Tuning a minibinder against a bacterial DUF4287 domain-containing protein

The binder covers a mostly helical face of a bacterial DUF4287 domain-containing protein. Aromatic rings, a methionine, a histidine and several small residues offer a packing surface there, with lysines nearby. The 80-residue minibinder meets it with its second and third helices and the loop between them.

Target sequence: MSFQAYLDNVETKTGQSAEQLKAAAIDKGLADGSGLAPGVKATAIVDWLKRDFDLGHGHAMSIVAYIKGKRS

Starting binder: GFLPPVSEEELKAAFDRLDPNSPDVREIYETVVRFKKAFPPHVLLSLADDFVDYLREKVPGAAEEDFEDVKDALKRFFAN

Predicted starting complex, target first:
């Protein structure tokens, strides 16, 4: 399974694209467009995604990578 | 820096030293193995510290030495 396949599966499971989830993370102050917000650890993003979007750890970590600017 | 290779078995041994019976440790180990097959090394290396931080949250009683062993093993596993 590729990185893009992880992101596609997230969209299927949540109805949200990786870009929409990044935007939501920015709105919550967890990210700032260039990556994780200052002082924010990936664990906060993972726990938020597991809690609010019912994602597993692997899919949540793929969104962390996306927020960090990784696309392939 | 030189990072000699780490096998899946060696990596699992490092994870097991945190807590061999933790379902959370097992889930994260399995995620790491899947990610190795799915993502290029530069993406994987960017996540290595994040995986370790999440393990610290799930196994707060494990020794710092064991977390450092997992971190080293992860970076070696992801780089090769």
């Amino acid at each position: 399974m590729s990185f893009q396949a992880y992101l596609d599966n997230v969209e299927t499971k949540t109805g949200q694209s990786a870009e929409q989830l990044k935007a939501a993370a920015i709105d919550k102050g967890l990210a700032d467009g260039s990556g994780l917000a200052p002082g924010v650890k990936a664990t906060a993003i993972v726990d938020w995604l597991k809690r609010d979007f019912d994602l597993g750890h692997g899919h949540a970590m793929s969104i962390v990578a996306y927020i960090k600017g990784k696309r392939s | 820096g030189f990072l000699p290779p780490v096998s899946e078995e060696e990596l699992k041994a490092a994870f097991d030293r945190l807590d061999p019976n933790s379902p959370d440790v097992r889930e994260i180990y399995e995620t790491v193995v899947r990610f190795k097959k799915a993502f290029p090394p530069h993406v994987l290396l960017s996540l290595a510290d994040d995986f370790v931080d999440y393990l610290r949250e799930k196994v707060p009683g494990a020794a710092e030495e064991d977390f450092e062993d997992v971190k080293d093993a992860l970076k070696r596993f992801f780089a090769n």

All structures and binding changes here are computed predictions, not experimental observations. Each step mutates the binder, starting from the best design so far.

1. F39Q, V43E and F51H replace hydrophobic side chains. Binder Phe39 rests on target Phe3 and Tyr6, Val43 on target Lys70, and Phe51 on target His57 and Met61. Predicted affinity falls sharply. Glu43 forms a salt bridge with target Lys70 and His51 hydrogen-bonds to target His57, but Gln39 loses target Tyr6. The polar gains probably cannot repay the lost hydrophobic packing.

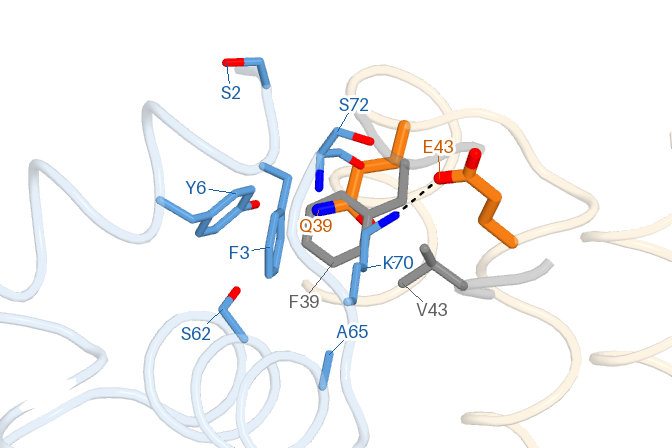
F39Q and V43E near target Phe3, Tyr6 and Lys70, with old side chains gray, new ones orange and target residues blue. Only one of the repeated predictions is pictured each time, with dashes for its possible hydrogen bonds; only those that persist from model to model count as bonds in the text.

2. R34Y, A38T and H42Q come next. Binder Ala38 sits against target Ser2 and Tyr6, while Arg34 only grazes target Tyr6, and His42 target Lys70. The variant is predicted to bind much worse. Tyr34 now leans on target Tyr6, but Thr38 merely brushes target Met1 and Gln42 has no lasting contact. A branched threonine may fit poorly where alanine sat.

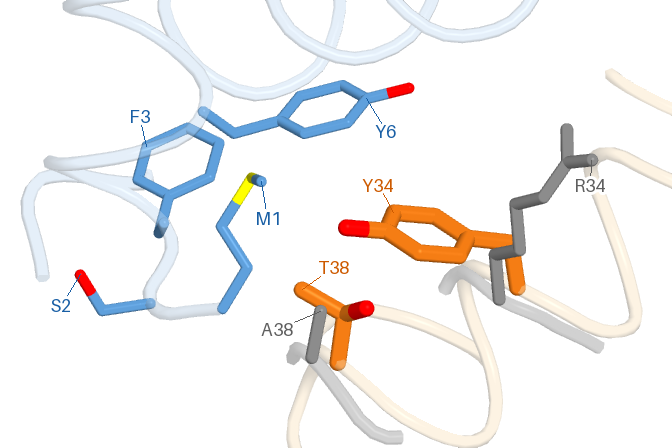
A38T and R34Y beside target Met1, Ser2 and Tyr6.

3. I28F, F35W and S46R all add bulk. Binder Ile28 touches target His57, Phe35 covers target Tyr6, Gly58, Met61 and Ser62, and Ser46 has a backbone hydrogen bond with target Lys68. The set is predicted to be severely damaging. No reliable pose emerges, so crowding of the tryptophan against the target helix is only a guess.

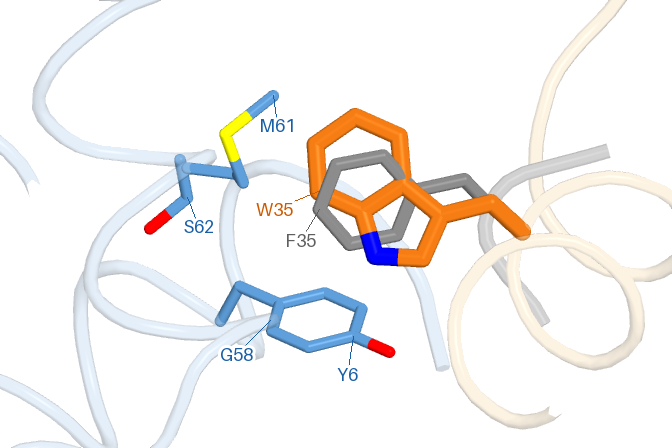
F35W with target Tyr6, Gly58, Met61 and Ser62.

4. L47F and Y54E alter the third helix. Binder Leu47 contacts target Met61 and Ala65. Tyr54 lies against target Thr43, Val46 and His57 and hydrogen-bonds to target Asp47 and Lys50. Predicted affinity rises, and both mutations are carried forward. The binder shifts, with Phe47 reaching target Phe3, Ser62, Ala65 and Lys70, and both Glu54 and Thr31 hydrogen-bonding to target His57. Binder Ala38 also gains a backbone hydrogen bond with target Met1. Better polar pairing with the histidine may help, though neither mutation is tested alone.

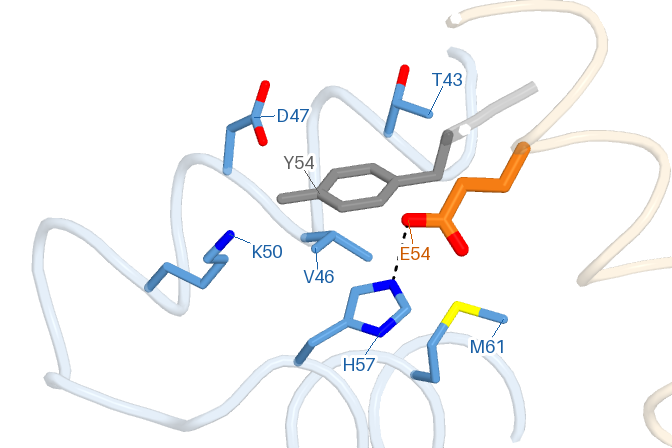
Y54E among target Thr43, Asp47, Lys50, His57 and Met61.

5. E27Y replaces a binder glutamate that now forms a salt bridge with target Lys50 and lies against target His57. It is predicted to destabilize the complex greatly. The binder can no longer be placed with confidence, and the lost charge, the larger ring or both could be responsible.

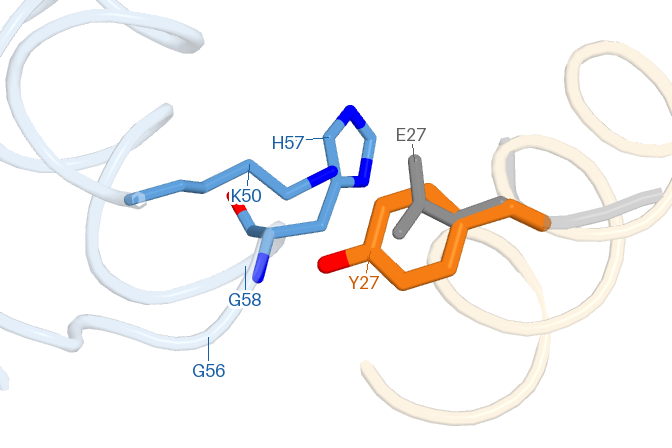
E27Y laid onto the earlier design's pose, near target Lys50 and His57.

6. D50K and E54M remove acids from the third helix. Binder Asp50 pairs with target Lys68, while Glu54 hydrogen-bonds to target His57 and also touches target Thr43 and Met61. Predicted affinity is far lower, and the bound arrangement is uncertain. A lysine facing target Lys68 would plausibly be repelled, and methionine cannot replace the glutamate's hydrogen bond.

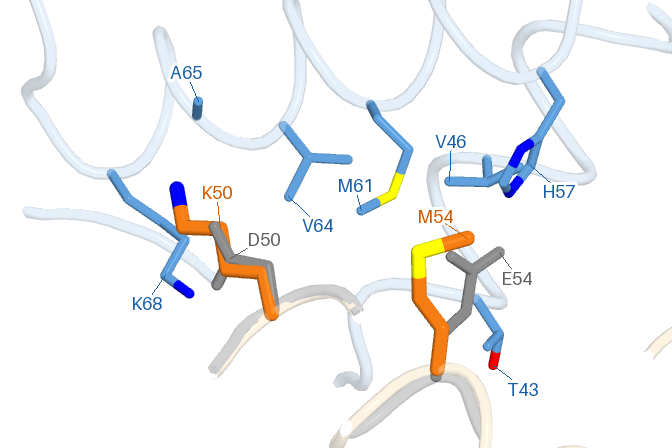
E54M and D50K laid onto the earlier design's pose, with target His57, Met61 and Lys68.

7. E27D shortens the binder acid that meets target Lys50 and His57. This is predicted to be very damaging. Asp27 keeps the salt bridge but loses the histidine, and binder Ala38 and Phe39 lose their contacts with target Met1. Charge alone seems insufficient here, with glutamate's extra reach also mattering.

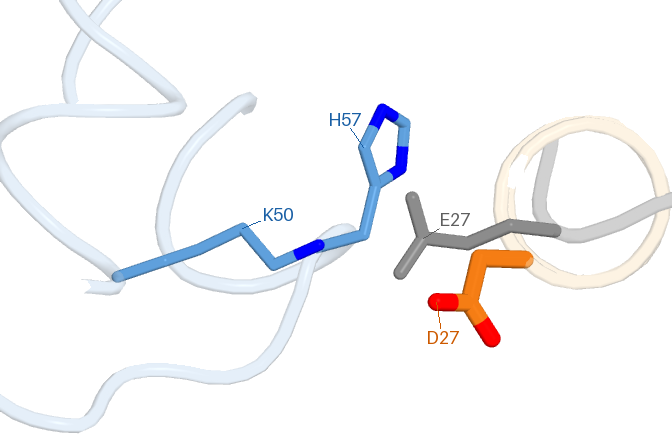
E27D beside target Lys50 and His57.

8. F47L, E54I and E57D are combined. Binder Phe47 touches target Phe3, Ser62, Ala65 and Lys70, Glu54 hydrogen-bonds to target His57, and Glu57 rests on target Lys41 and Thr43. The variant is predicted to bind worse. In a shifted pose, Leu47 meets target Met61 and Ala65, Ile54 keeps only target Met61, and Asp57 touches target Thr43 but nears the like-charged target Asp47. Binder Glu27 trades its salt bridge for a hydrogen bond to target His57. Losing the Glu54 hydrogen bond may contribute, but the effects cannot be separated.

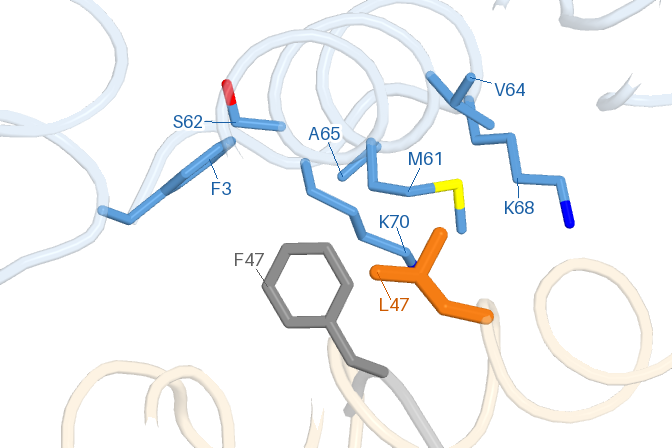
F47L with target Phe3, Met61, Ala65 and Lys70.

9. I28N, F39L and F47Q change binder Ile28, which touches target His57, Phe39, now on target Met1, Ser2 and Tyr6, and Phe47, on the patch around target Ala65. Predicted affinity falls steeply. There is no trustworthy pose to inspect, but removing so much hydrophobic surface is a likely cause.

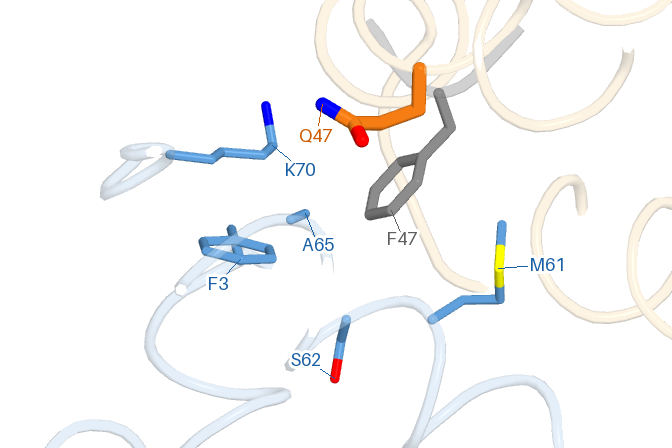
F47Q laid onto the earlier design's pose, near target Phe3, Ser62, Ala65 and Lys70.

10. F39W, V43I and K58R keep each side chain's general character. Binder Phe39 lies on target Met1, Ser2 and Tyr6, Val43 skims target Lys70, and Lys58 touches target Thr43. Together they are predicted to destabilize the complex strongly. Arg58 gains a salt bridge with target Asp47 and Ile43 changes little, but Trp39 retains only target Tyr6, and the backbone bond from Ala38 to target Met1 disappears. Tryptophan may be too large for this loop position.

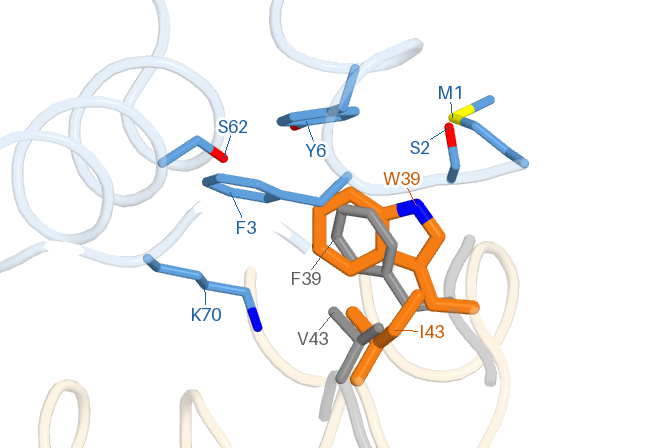
F39W and V43I near target Met1, Ser2, Tyr6 and Lys70.

11. E27R reverses the charge of the binder residue that contacts target Lys50 and His57. Predicted affinity is much lower. Arg27 still lies against the histidine but cannot pair with the lysine, which suggests that length without negative charge is not enough.

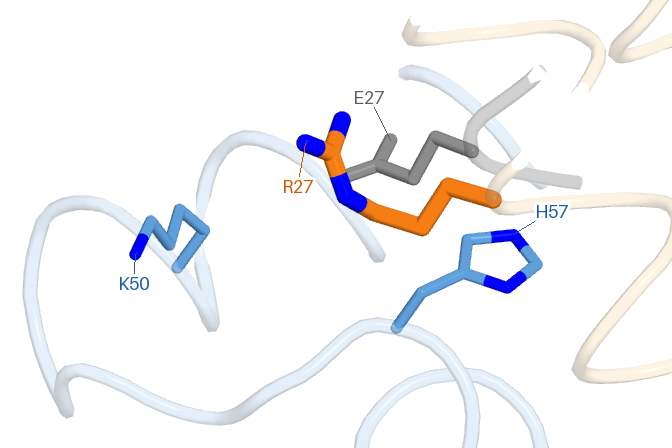
E27R with target Lys50 and His57.

12. D50T and F51T replace binder Asp50, the partner of target Lys68, and Phe51, which rests on target Met61. The pair is predicted to be highly damaging, and no dependable pose results. Giving up a salt bridge and aromatic packing together is the probable cost.

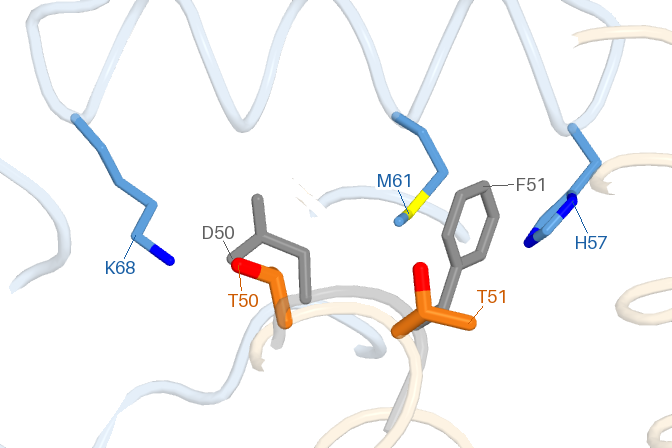
D50T and F51T laid onto the earlier design's pose, with target His57, Met61 and Lys68.

13. I28T and E57Y change binder Ile28, against target His57, and Glu57, against target Lys41 and Thr43. This design is predicted to bind far worse. Thr28 keeps the histidine contact, Tyr57 touches only target Thr43, and Ala38 and Phe39 lose target Met1. Removing an acid near target Lys41 may be part of the penalty.

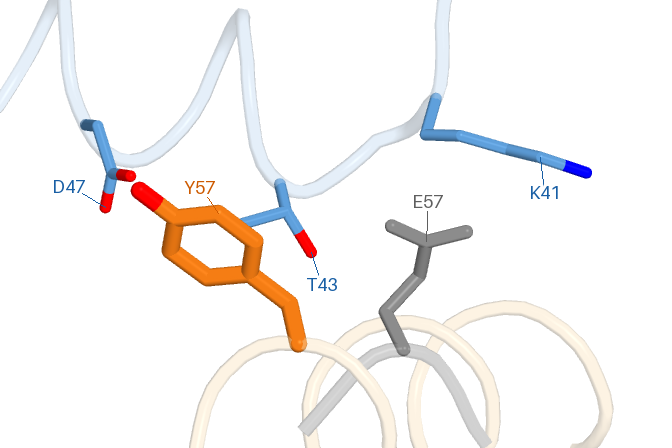
E57Y beside target Lys41, Thr43 and Asp47.

14. E27S puts a small neutral residue where the binder's glutamate reaches target Lys50 and His57. Predicted affinity falls a long way. Ser27 makes no salt bridge and hardly reaches the histidine, consistent with a need for both charge and length.

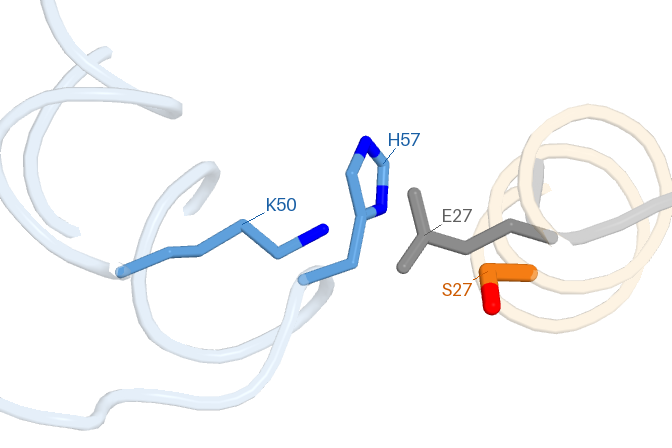
E27S near target Lys50 and His57.

15. E57D, on its own, shortens the binder acid lying against target Lys41 and Thr43. It is predicted to be advantageous and joins the best design so far. Asp57 keeps both contacts and adds a hydrogen bond to target Thr43, although binder Ile28, Thr31 and Glu54 each give up an interaction with target His57. The shorter side chain probably positions its carboxylate better for the threonine.

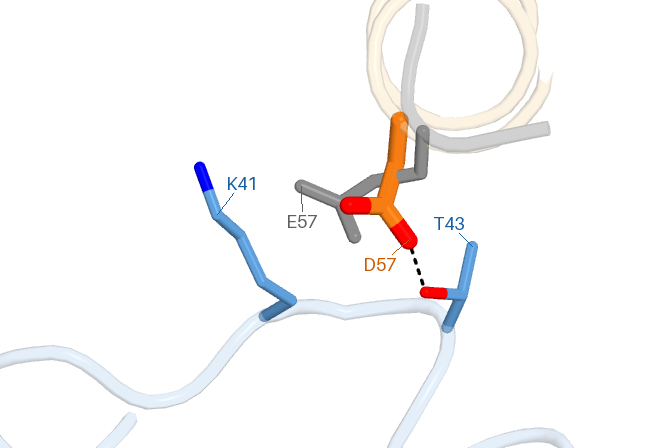
E57D with target Lys41 and Thr43.

16. Y29F, P41K and F47L are made together. Binder Tyr29 and Pro41 have no persistent target contact, while Phe47 touches target Phe3, Ser62, Ala65 and Lys70. The set is predicted to stabilize the complex and is kept. Leu47 settles on target Val64 and Ala65, and Ile28 and Thr31 regain their interactions with target His57, though contacts with target Met1 are lost. Binder Phe29 and Lys41 stay out of steady contact. Leucine may fit better in this setting, or the other mutations may act through the binder's fold; the contacts do not settle it.

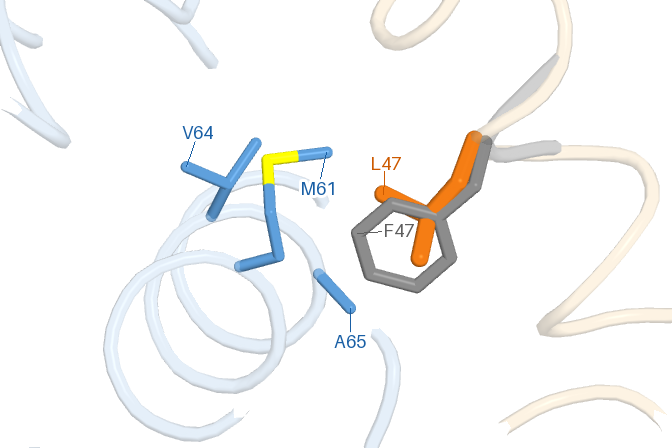
F47L with the old binder laid onto the new pose, near target Met61, Val64 and Ala65.

The best design overall comes from step 16. It carries Y29F, P41K, Y54E and E57D, with position 47 back to leucine. Its modelled interface is confident, and its predicted affinity is far higher than the starting binder's.

Final binder: GFLPPVSEEELKAAFDRLDPNSPDVREIFETVVRFKKAFPKHVLLSLADDFVDELRDKVPGAAEEDFEDVKDALKRFFAN

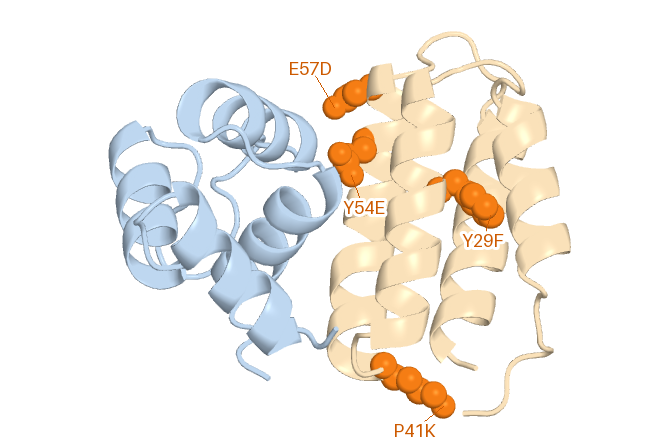
The final complex, with the target pale blue, the binder pale orange and side chains that differ from the start as orange spheres.

Against this target, the predictions favor hydrophobic packing bordered by acids of suitable length. Binder Phe35 covers target Tyr6, Gly58, Met61 and Ser62, Phe39 meets target Phe3 and Tyr6, and Phe51 rests on target Met61. Position 47 sits on target Ala65, and both leucine and phenylalanine appear there in improved designs.

Among the acids, single mutations support glutamate at binder position 27, reaching target Lys50 and His57, and aspartate at 57, which ends up bonded to target Lys41 and Thr43. Combined mutations give less direct support to binder Asp50 opposite target Lys68, and to Glu54, which joins Thr31 in hydrogen-bonding to target His57.

The predictions argue against shortening, neutralizing or reversing the charge of binder Glu27. With less certainty about individual mutations, they also disfavor polar replacements for the hydrophobic contacts and tryptophan at 35 or 39. An added salt bridge is no guarantee of higher predicted affinity when packing is lost alongside it.